The target was a DUF6504 domain-containing protein from unclassified Anaerolineae, possibly a single domain of it: MTSVEYRELVTVVPLTCGKLPLEFTWRGRRHRVRSVESFHTETKSHRNGVIQRRFFRLRTASGMRCLLSQEVERETWHLEKVLINQGGVR

The starting binder was a nanobody of 117 residues: QVQLVESGGGLVQSGDSLRLSCTASGRTSSILSMGWYRQAPGKRRELVADIFIDGSTNYADSVKGRFTISRDNTKDTVYLQMNSLKPEDTAVYYCNAHTWNPEYDYWGKGTQVTVSS

Computed backbone of the complex, before any changes:
Amino acid sequence: MTSVEYRELVTVVPLTCGKLPLEFTWRGRRHRVRSVESFHTETKSHRNGVIQRRFFRLRTASGMRCLLSQEVERETWHLEKVLINQGGVR
Amino acid sequence: QVQLVESGGGLVQSGDSLRLSCTASGRTSSILSMGWYRQAPGKRRELVADIFIDGSTNYADSVKGRFTISRDNTKDTVYLQMNSLKPEDTAVYYCNAHTWNPEYDYWGKGTQVTVSS
Repeated sequence: MTSVEYRELVTVVPLTCGKLPLEFTWRGRRHRVRSVESFHTETKSHRNGVIQRRFFRLRTASGMRCLLSQEVERETWHLEKVLINQGGVR
Repeated sequence: QVQLVESGGGLVQSGDSLRLSCTASGRTSSILSMGWYRQAPGKRRELVADIFIDGSTNYADSVKGRFTISRDNTKDTVYLQMNSLKPEDTAVYYCNAHTWNPEYDYWGKGTQVTVSS
């Protein structure tokens, strides 16, 4: 699997009661989430407490596969990387 | 399809404890997370606590240190242990579940918690 790392802030909408990314805006373009393919949490102990990030591997309606992260305490989201299918290399 | 049934609400006095239960049925293997939300009259529904399939939890600031979310070994039932209850905890408490498809979330009918001073 090949990937391109971005680590860019994104806006997740609608941000209502749920905590799942239903849609996100990246570089001015909206991406609707079709499914969550995998999930994991990273927890880092810090002198000021615990930093918890939730990682969602997503498939969008357009077929893009990407890794989004949420910093839980700050409720901020980043697009960590875009995954390129292994079959896409010639 | 997932169904959620809450139990354990009631009327208690300030300082008391309550334990809420939520049992999921149906296609429970599709559940990514479960959680508790609450809604007081005139207020928006707010997250109280959630738990994801990897065991990670999150809490609203207003309940940290007082409330604990947990899950049984089957992952079909979640609990909310509510200690040191305050009148401001008075609300209808709703169980919620999200699946791997974020377009589908499921809600219980809610259970009333009333805390008298």

Numbering runs sequentially along each chain and follows no antibody scheme. All structures and outcomes here were predicted by computation, and none was measured.

The site joined a loop, including target Cys17 and Leu20, to strands carrying target Val36, Phe39, Thr41, Arg54 and Phe56. The binder covered the hydrophobic patch around target Leu20 and Phe39 with Leu32 from CDR1, Phe52 from CDR2, and His98, Trp100 and Pro102 from CDR3. Polar CDR2 residues added hydrogen bonds and a salt bridge.

The first variant had asparagine in place of Phe52 and glycine in place of Asp54. The ring had rested against target Leu20, Phe39, Arg54 and Phe56, while the aspartate had touched target Phe39 and hydrogen-bonded to Thr41. The predicted effect was strongly negative, and the starting design remained the incumbent, the best so far. No reliable binding arrangement emerged, perhaps because hydrophobic cover and hydrogen bonds were removed together.

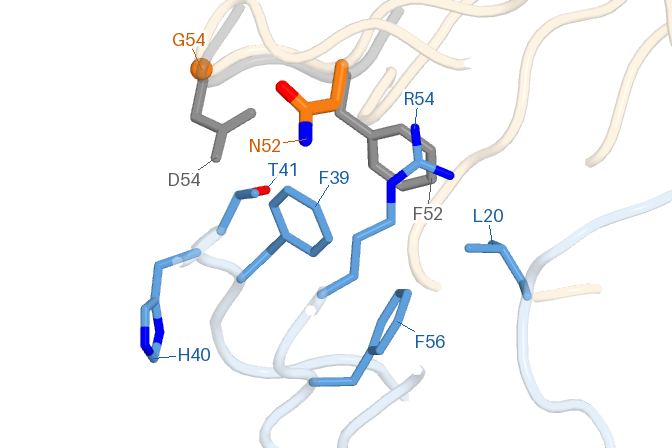
Asparagine in place of Phe52 and glycine in place of Asp54, overlaid on the earlier pose, with old side chains gray, new ones orange, and target Leu20, Phe39, Thr41, Arg54 and Phe56 blue. Throughout, dashed lines are the polar contacts of just the one model drawn; only those that persist from model to model count as bonds in the text.

Next came aspartate in place of Phe52, on that same patch, with glutamine in place of Asn101, a CDR3 residue that had only grazed target Arg34. Together they were expected to hurt badly. The binder could not be placed with confidence. Burying a carboxylate among hydrophobic side chains is costly, which offered a likely explanation, although neither replacement was tested alone.

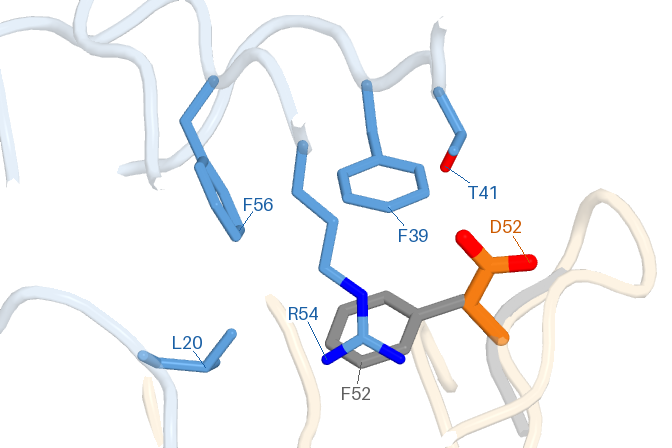
Aspartate in place of Phe52, overlaid on the earlier pose beside target Leu20, Phe39, Arg54 and Phe56.

Aspartate in place of Leu32 was paired with histidine in place of Thr57. The leucine had lain against target Leu20, Val36 and Phe39, and the threonine, in CDR2, had hydrogen-bonded through its backbone to target Gln52. This pair had a large negative predicted effect. The complex was left uncertain. Since a backbone bond can often survive a change of side chain, the new charge was the likelier cause.

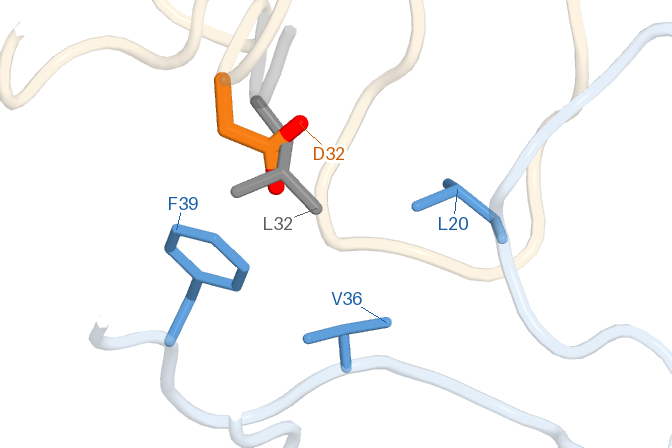
Aspartate in place of Leu32, superimposed on the earlier pose with target Leu20, Val36 and Phe39.

Another variant put lysine in place of Leu32, among the same hydrophobic neighbours, and phenylalanine in place of Asn58, a CDR2 residue touching target Val72. It was expected to hurt severely. No dependable pose was found. A positive charge at binder position 32 seemed no more welcome than a negative one, though the added ring may have contributed.

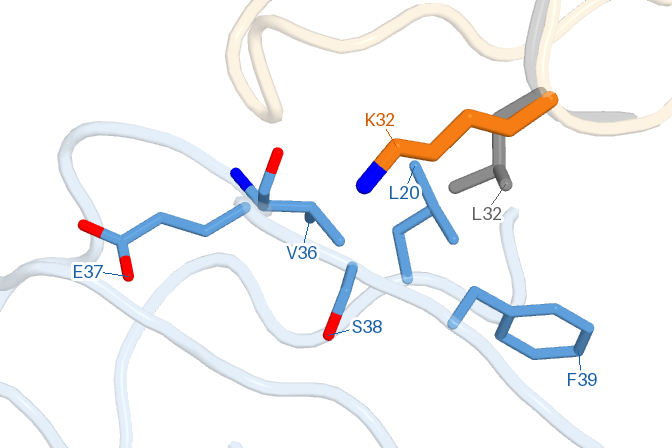
Lysine in place of Leu32, overlaid on the earlier pose near target Leu20, Val36, Glu37 and Phe39.

Asparagine in place of Asp50 came with histidine in place of Phe52. In CDR2, the aspartate had formed a salt bridge with target Arg54, which the phenylalanine also touched. The predicted effect was sharply negative. With no trustworthy structure to inspect, a reasonable guess was that the amide gave up the charge pairing while the smaller, more polar ring covered the patch poorly.

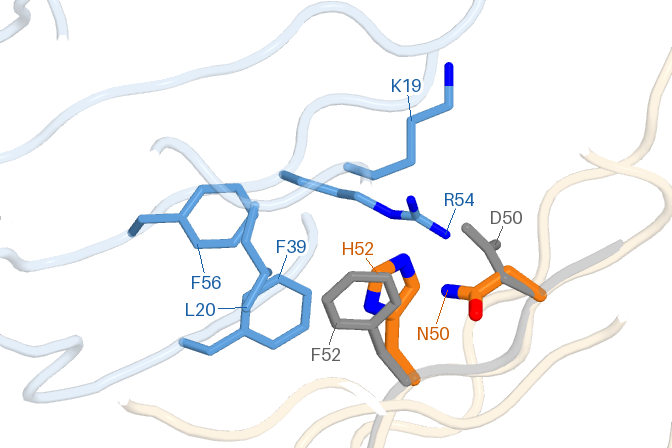
Asparagine in place of Asp50 and histidine in place of Phe52, overlaid on the earlier pose by target Lys19, Phe39 and Arg54.

Valine in place of Met34 changed a CDR1 residue that had no persistent contact with the target. The replacement was expected to help, and this variant became the incumbent. Valine made no lasting contact either, but binder Phe52 now reached target Lys19, and binder Asp105 met target Leu15. The shorter, branched side chain may have acted indirectly, by adjusting how the binding loops sat.

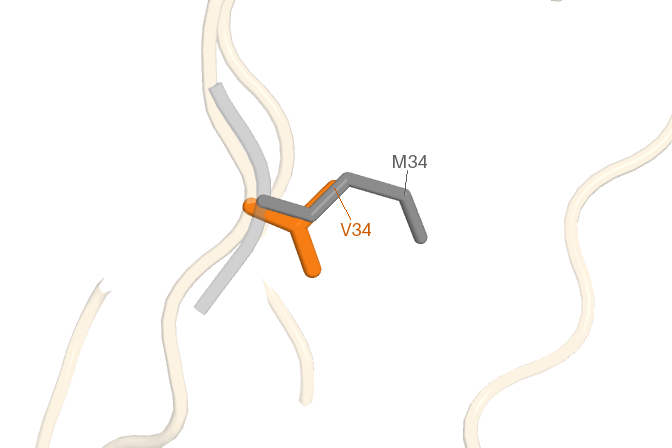
Valine in place of Met34, with no target residue near enough to draw.

With Val34 carried forward, phenylalanine was tried in place of Thr99, a CDR3 residue that had only brushed target Leu20. Here the predicted effect was negative. The ring made the same marginal contact, so the interface offered no explanation.

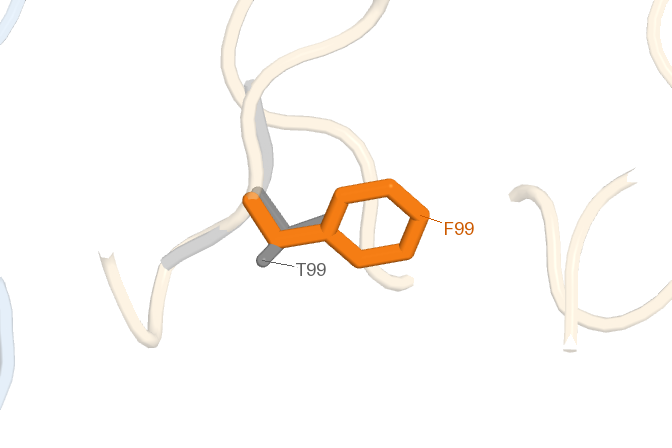
Phenylalanine in place of Thr99, with no target residue close enough to show.

The following variant carried phenylalanine in place of Leu32 and histidine in place of Asn58. In the incumbent, the leucine touched target Leu20 and Phe39, and the asparagine touched target Val72. These replacements were expected to hurt greatly. Both new residues kept those partners, and the phenylalanine also reached target Phe56, but binder Phe52 lost target Leu20. The extra ring may have gained its contact by crowding its neighbour.

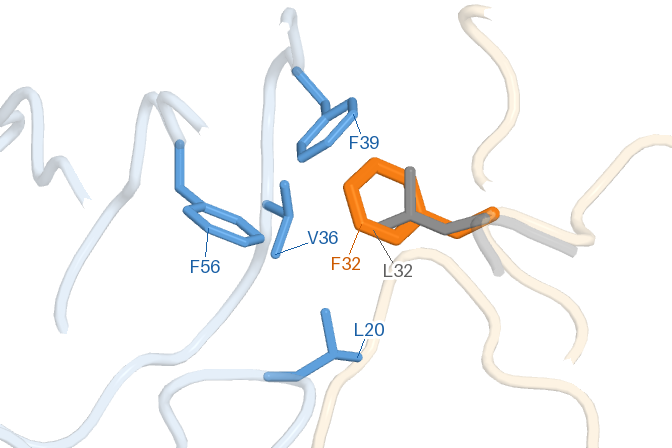
Phenylalanine in place of Leu32, among target Leu20, Val36, Phe39 and Phe56.

Glutamate in place of Phe52 was combined with asparagine in place of Thr57. The ring had contacted target Lys19, Leu20, Phe39, Arg54 and Phe56, and the threonine backbone had bonded to target Gln52. A strongly negative effect was predicted. The binder found no convincing position. As with aspartate, the nearby positive charges probably could not make up for an acid on a hydrophobic surface.

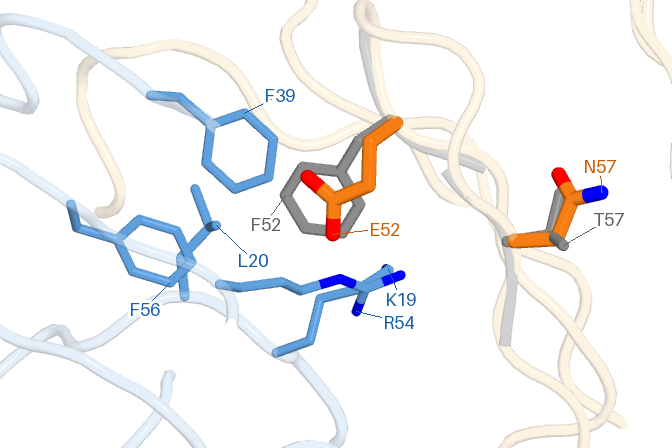
Glutamate in place of Phe52 and asparagine in place of Thr57, overlaid on the earlier pose near target Lys19, Phe39 and Arg54.

Leucine in place of Gly35 added a side chain in CDR1 where the binder had only skimmed target Lys19. On its own, it was expected to hurt severely. The binding geometry became uncertain, possibly because there was no room for the added bulk.

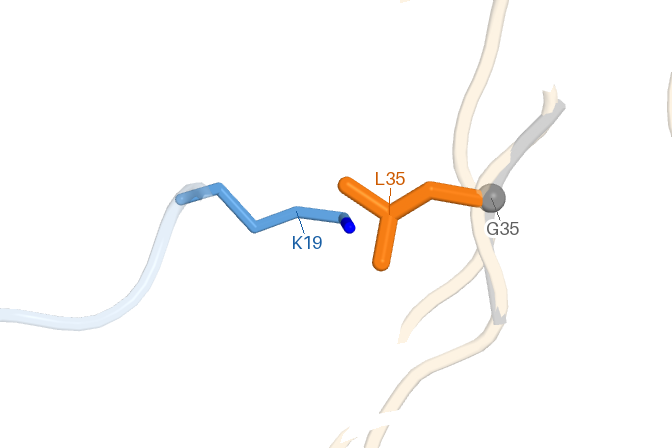
Leucine in place of Gly35, superimposed on the earlier pose beside target Lys19.

Phenylalanine in place of Leu32, next to target Leu20 and Phe39, was then paired with glycine in place of Ser56. That CDR2 serine had touched and hydrogen-bonded to target Thr41. The predicted effect was heavily negative. No new contacts could be assigned reliably. Glycine removed a hydroxyl and may have loosened the loop, while the ring may again have crowded the patch.

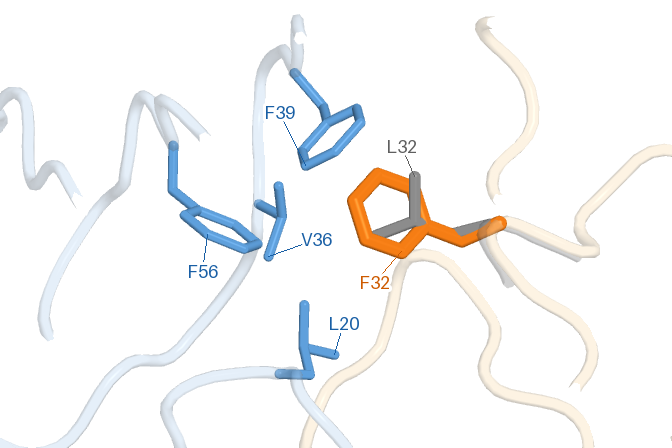
Phenylalanine in place of Leu32, shown with target Leu20, Val36, Phe39 and Phe56.

Two CDR2 replacements followed, valine in place of Ile53 and serine in place of Asn58. The isoleucine had lacked a regular partner, and the asparagine had leaned on target Val72. Their predicted effect was positive, and both entered the incumbent. Valine lightly touched target Phe39, and serine just reached target Arg54 and Val72. Binder Trp107 gained contact with target Thr16, although binder Asp50 lost its packing against target Lys19 and binder Asp61 came near the like charge of target Glu73. Smaller side chains may have let CDR2 settle better, but these mixed changes gave no clear reason.

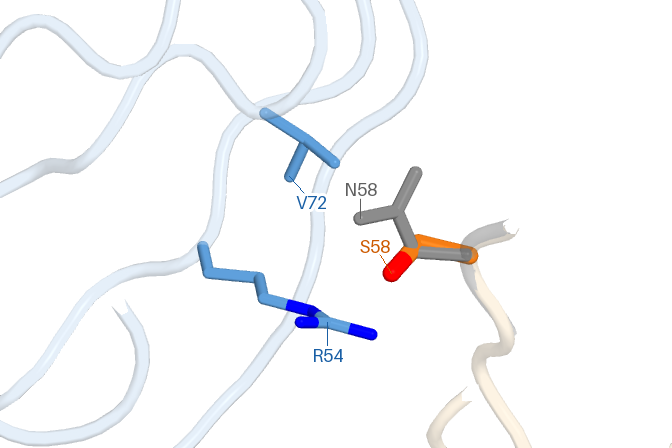
Serine in place of Asn58, near target Arg54 and Val72.

On that background came tryptophan in place of Phe52 and leucine in place of Tyr104. The phenylalanine had occupied the central patch, whereas the CDR3 tyrosine had scarcely met target Leu15. The pair was expected to help and was carried forward. Tryptophan retained target Lys19, Leu20, Phe39, Arg54 and Phe56, while leucine had no steady partner. Hydrogen bonds appeared from binder Tyr37 to the target Cys17 backbone and from binder Ser58 to target Arg54, and binder Trp100 gained target Glu37. Binder Asp105 and Trp107 lost their packing against target Leu15 and Thr16, respectively. The broader ring plausibly filled the patch better, but its share could not be separated from the leucine's.

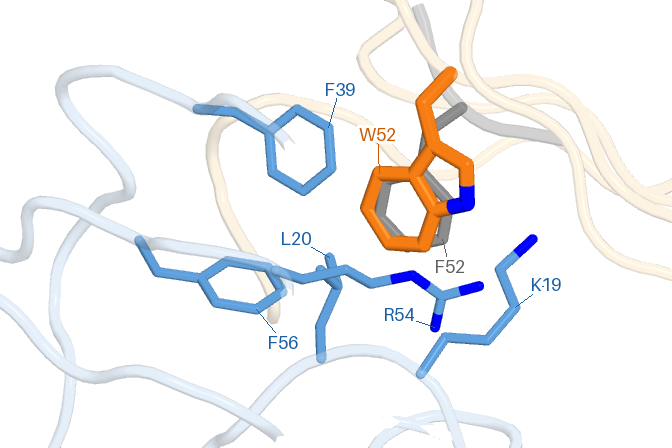
Tryptophan in place of Phe52, against target Lys19, Leu20, Phe39, Arg54 and Phe56.

Isoleucine in place of Leu32 was tested with glutamine in place of Ser56. The leucine had spanned target Leu20, Val36 and Phe39, and the serine had bonded to target Thr41. The predicted effect was negative by a wide margin. Isoleucine kept only target Leu20, while glutamine still touched target Thr41 but hydrogen-bonded to Gln52 instead. Side-chain shape at binder position 32 seemed to matter, though the relocated bond could also have been costly.

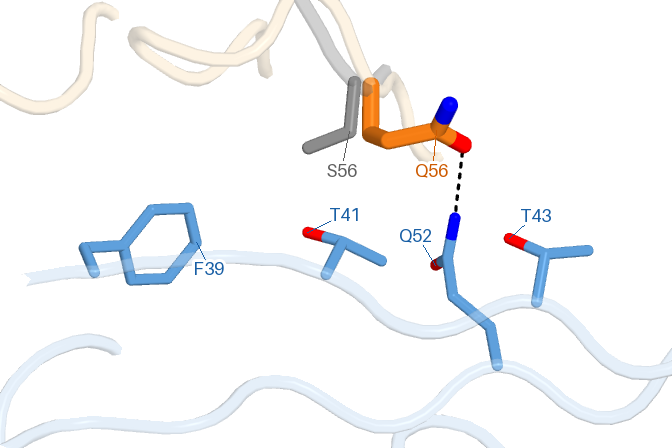
Glutamine in place of Ser56, with target Phe39, Thr41, Thr43 and Gln52.

In CDR3, a variant put tyrosine in place of His98 and threonine in place of Asp105. The histidine had sat against target Thr16, Lys19 and Leu20, and the aspartate had grazed target Thr16 and Cys17. This combination was expected to hurt. Tyrosine bonded to the target Thr16 backbone and kept the other two partners, while threonine made no regular contact. Binder Asp50 gained packing against target Lys19, but binder Leu32 lost target Leu20, binder Trp100 lost target Glu37, and binder Tyr37 lost its bond to target Cys17. The longer ring may have nudged the interface out of register.

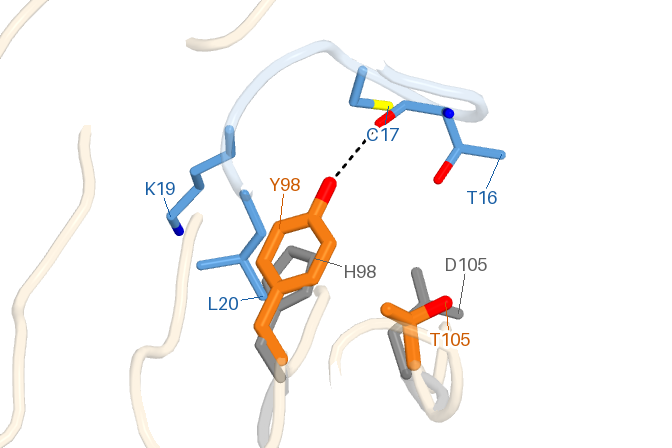
Tyrosine in place of His98 and threonine in place of Asp105, by target Thr16, Cys17, Lys19 and Leu20.

Tryptophan in place of Leu32 came with asparagine in place of Asp54. Both old residues had touched target Phe39, and the aspartate had also bonded to target Thr41. The effect was predicted to be very negative. No credible pose resulted. Excess bulk would fit the earlier phenylalanine variants, though the amide may also have weakened the hydrogen bonding.

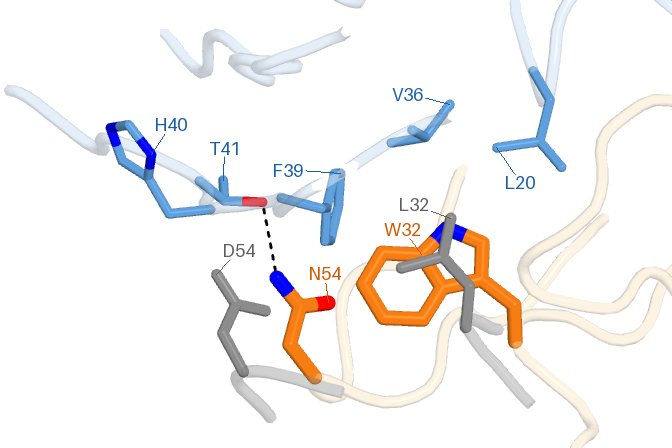
Tryptophan in place of Leu32 and asparagine in place of Asp54, near target Leu20, Val36, Phe39 and Thr41.

Glycine in place of Asp50 was joined by alanine in place of Asp54. The first aspartate by now formed salt bridges with target Lys19 and Arg54, and the second held target Thr41. These replacements were expected to hurt a great deal. The binder's placement was unresolved, presumably because neither new residue could supply those polar interactions.

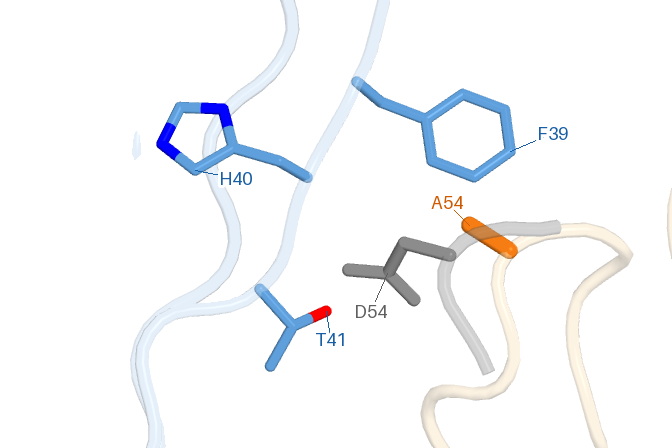
Alanine in place of Asp54, beside target Phe39, His40 and Thr41.

Phenylalanine in place of Ser33 altered a CDR1 residue that had hydrogen-bonded to target Lys19. Its predicted effect was negative. The ring lay against target Lys19 and Leu20, but the serine's bond was gone and binder Leu32 lost target Leu20. Hydrogen bonds from binder Tyr37 to target Cys17 and from binder Thr57 to target Gln52 also disappeared, suggesting that the bulk shifted the wider interface.

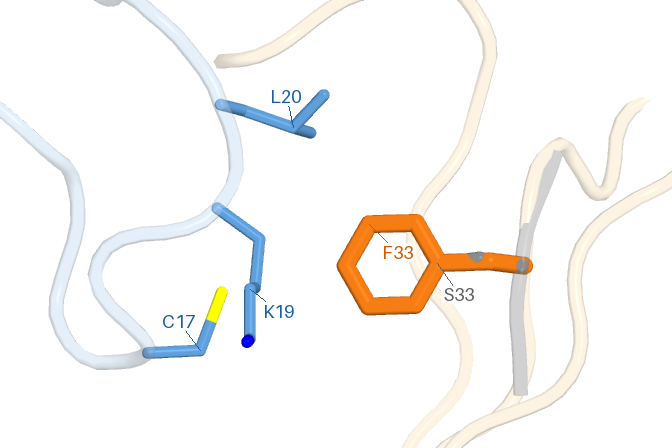
Phenylalanine in place of Ser33, with target Cys17, Lys19 and Leu20.

Serine was tried in place of Asp54, which had rested on target Phe39 and bonded to both the backbone and side chain of target Thr41. This single replacement was expected to hurt severely. No reliable complex was obtained. A short, neutral hydroxyl probably could not reproduce the carboxylate's hydrogen bonds, a reading consistent with the variants carrying glycine, asparagine and alanine there.

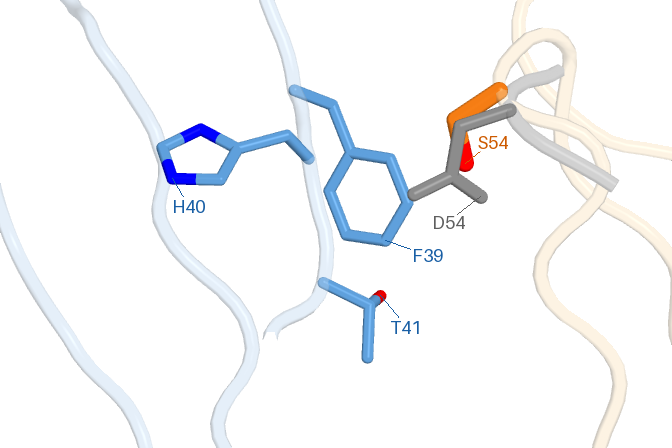
Serine in place of Asp54, next to target Phe39, His40 and Thr41.

The best design overall carried valine in place of Met34, tryptophan in place of Phe52, valine in place of Ile53, serine in place of Asn58 and leucine in place of Tyr104. Their combined predicted effect was strongly positive relative to the start, and the interface was modelled with confidence.

Its sequence was: QVQLVESGGGLVQSGDSLRLSCTASGRTSSILSVGWYRQAPGKRRELVADIWVDGSTSYADSVKGRFTISRDNTKDTVYLQMNSLKPEDTAVYYCNAHTWNPELDYWGKGTQVTVSS

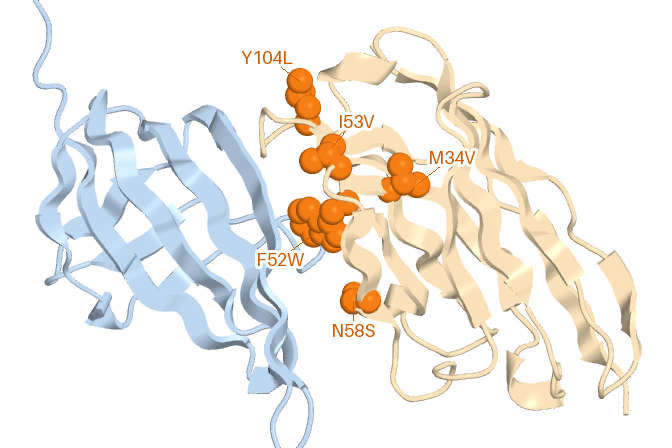
The whole final complex, with the target pale blue, the binder pale orange, and side chains that differ from the start as orange spheres.

The predictions favored a binder that covered target Leu20 and Phe39 with closely fitted hydrophobic side chains: leucine at position 32 and a large aromatic ring at 52, tryptophan in the best design. Binder His98, Trp100 and Pro102 extended that cover, with Trp100 also pairing backbone to backbone with target Val36, although the last two positions were never varied.

Around this patch, they favored binder Asp50 facing target Lys19 and Arg54, and binder Asp54 bonding to target Thr41. Serines at binder positions 33, 56 and 58 supplied compact hydrogen bonds to target Lys19, Thr41 and Arg54, respectively, and valine was preferred to methionine at 34, away from direct contact. Single replacements argued against bulk at binder positions 33, 35 and 99 and against serine at 54. Paired replacements argued, less directly, against polar or charged residues at 52, against losing the acid at 50, and against charge, extra size or different branching at 32.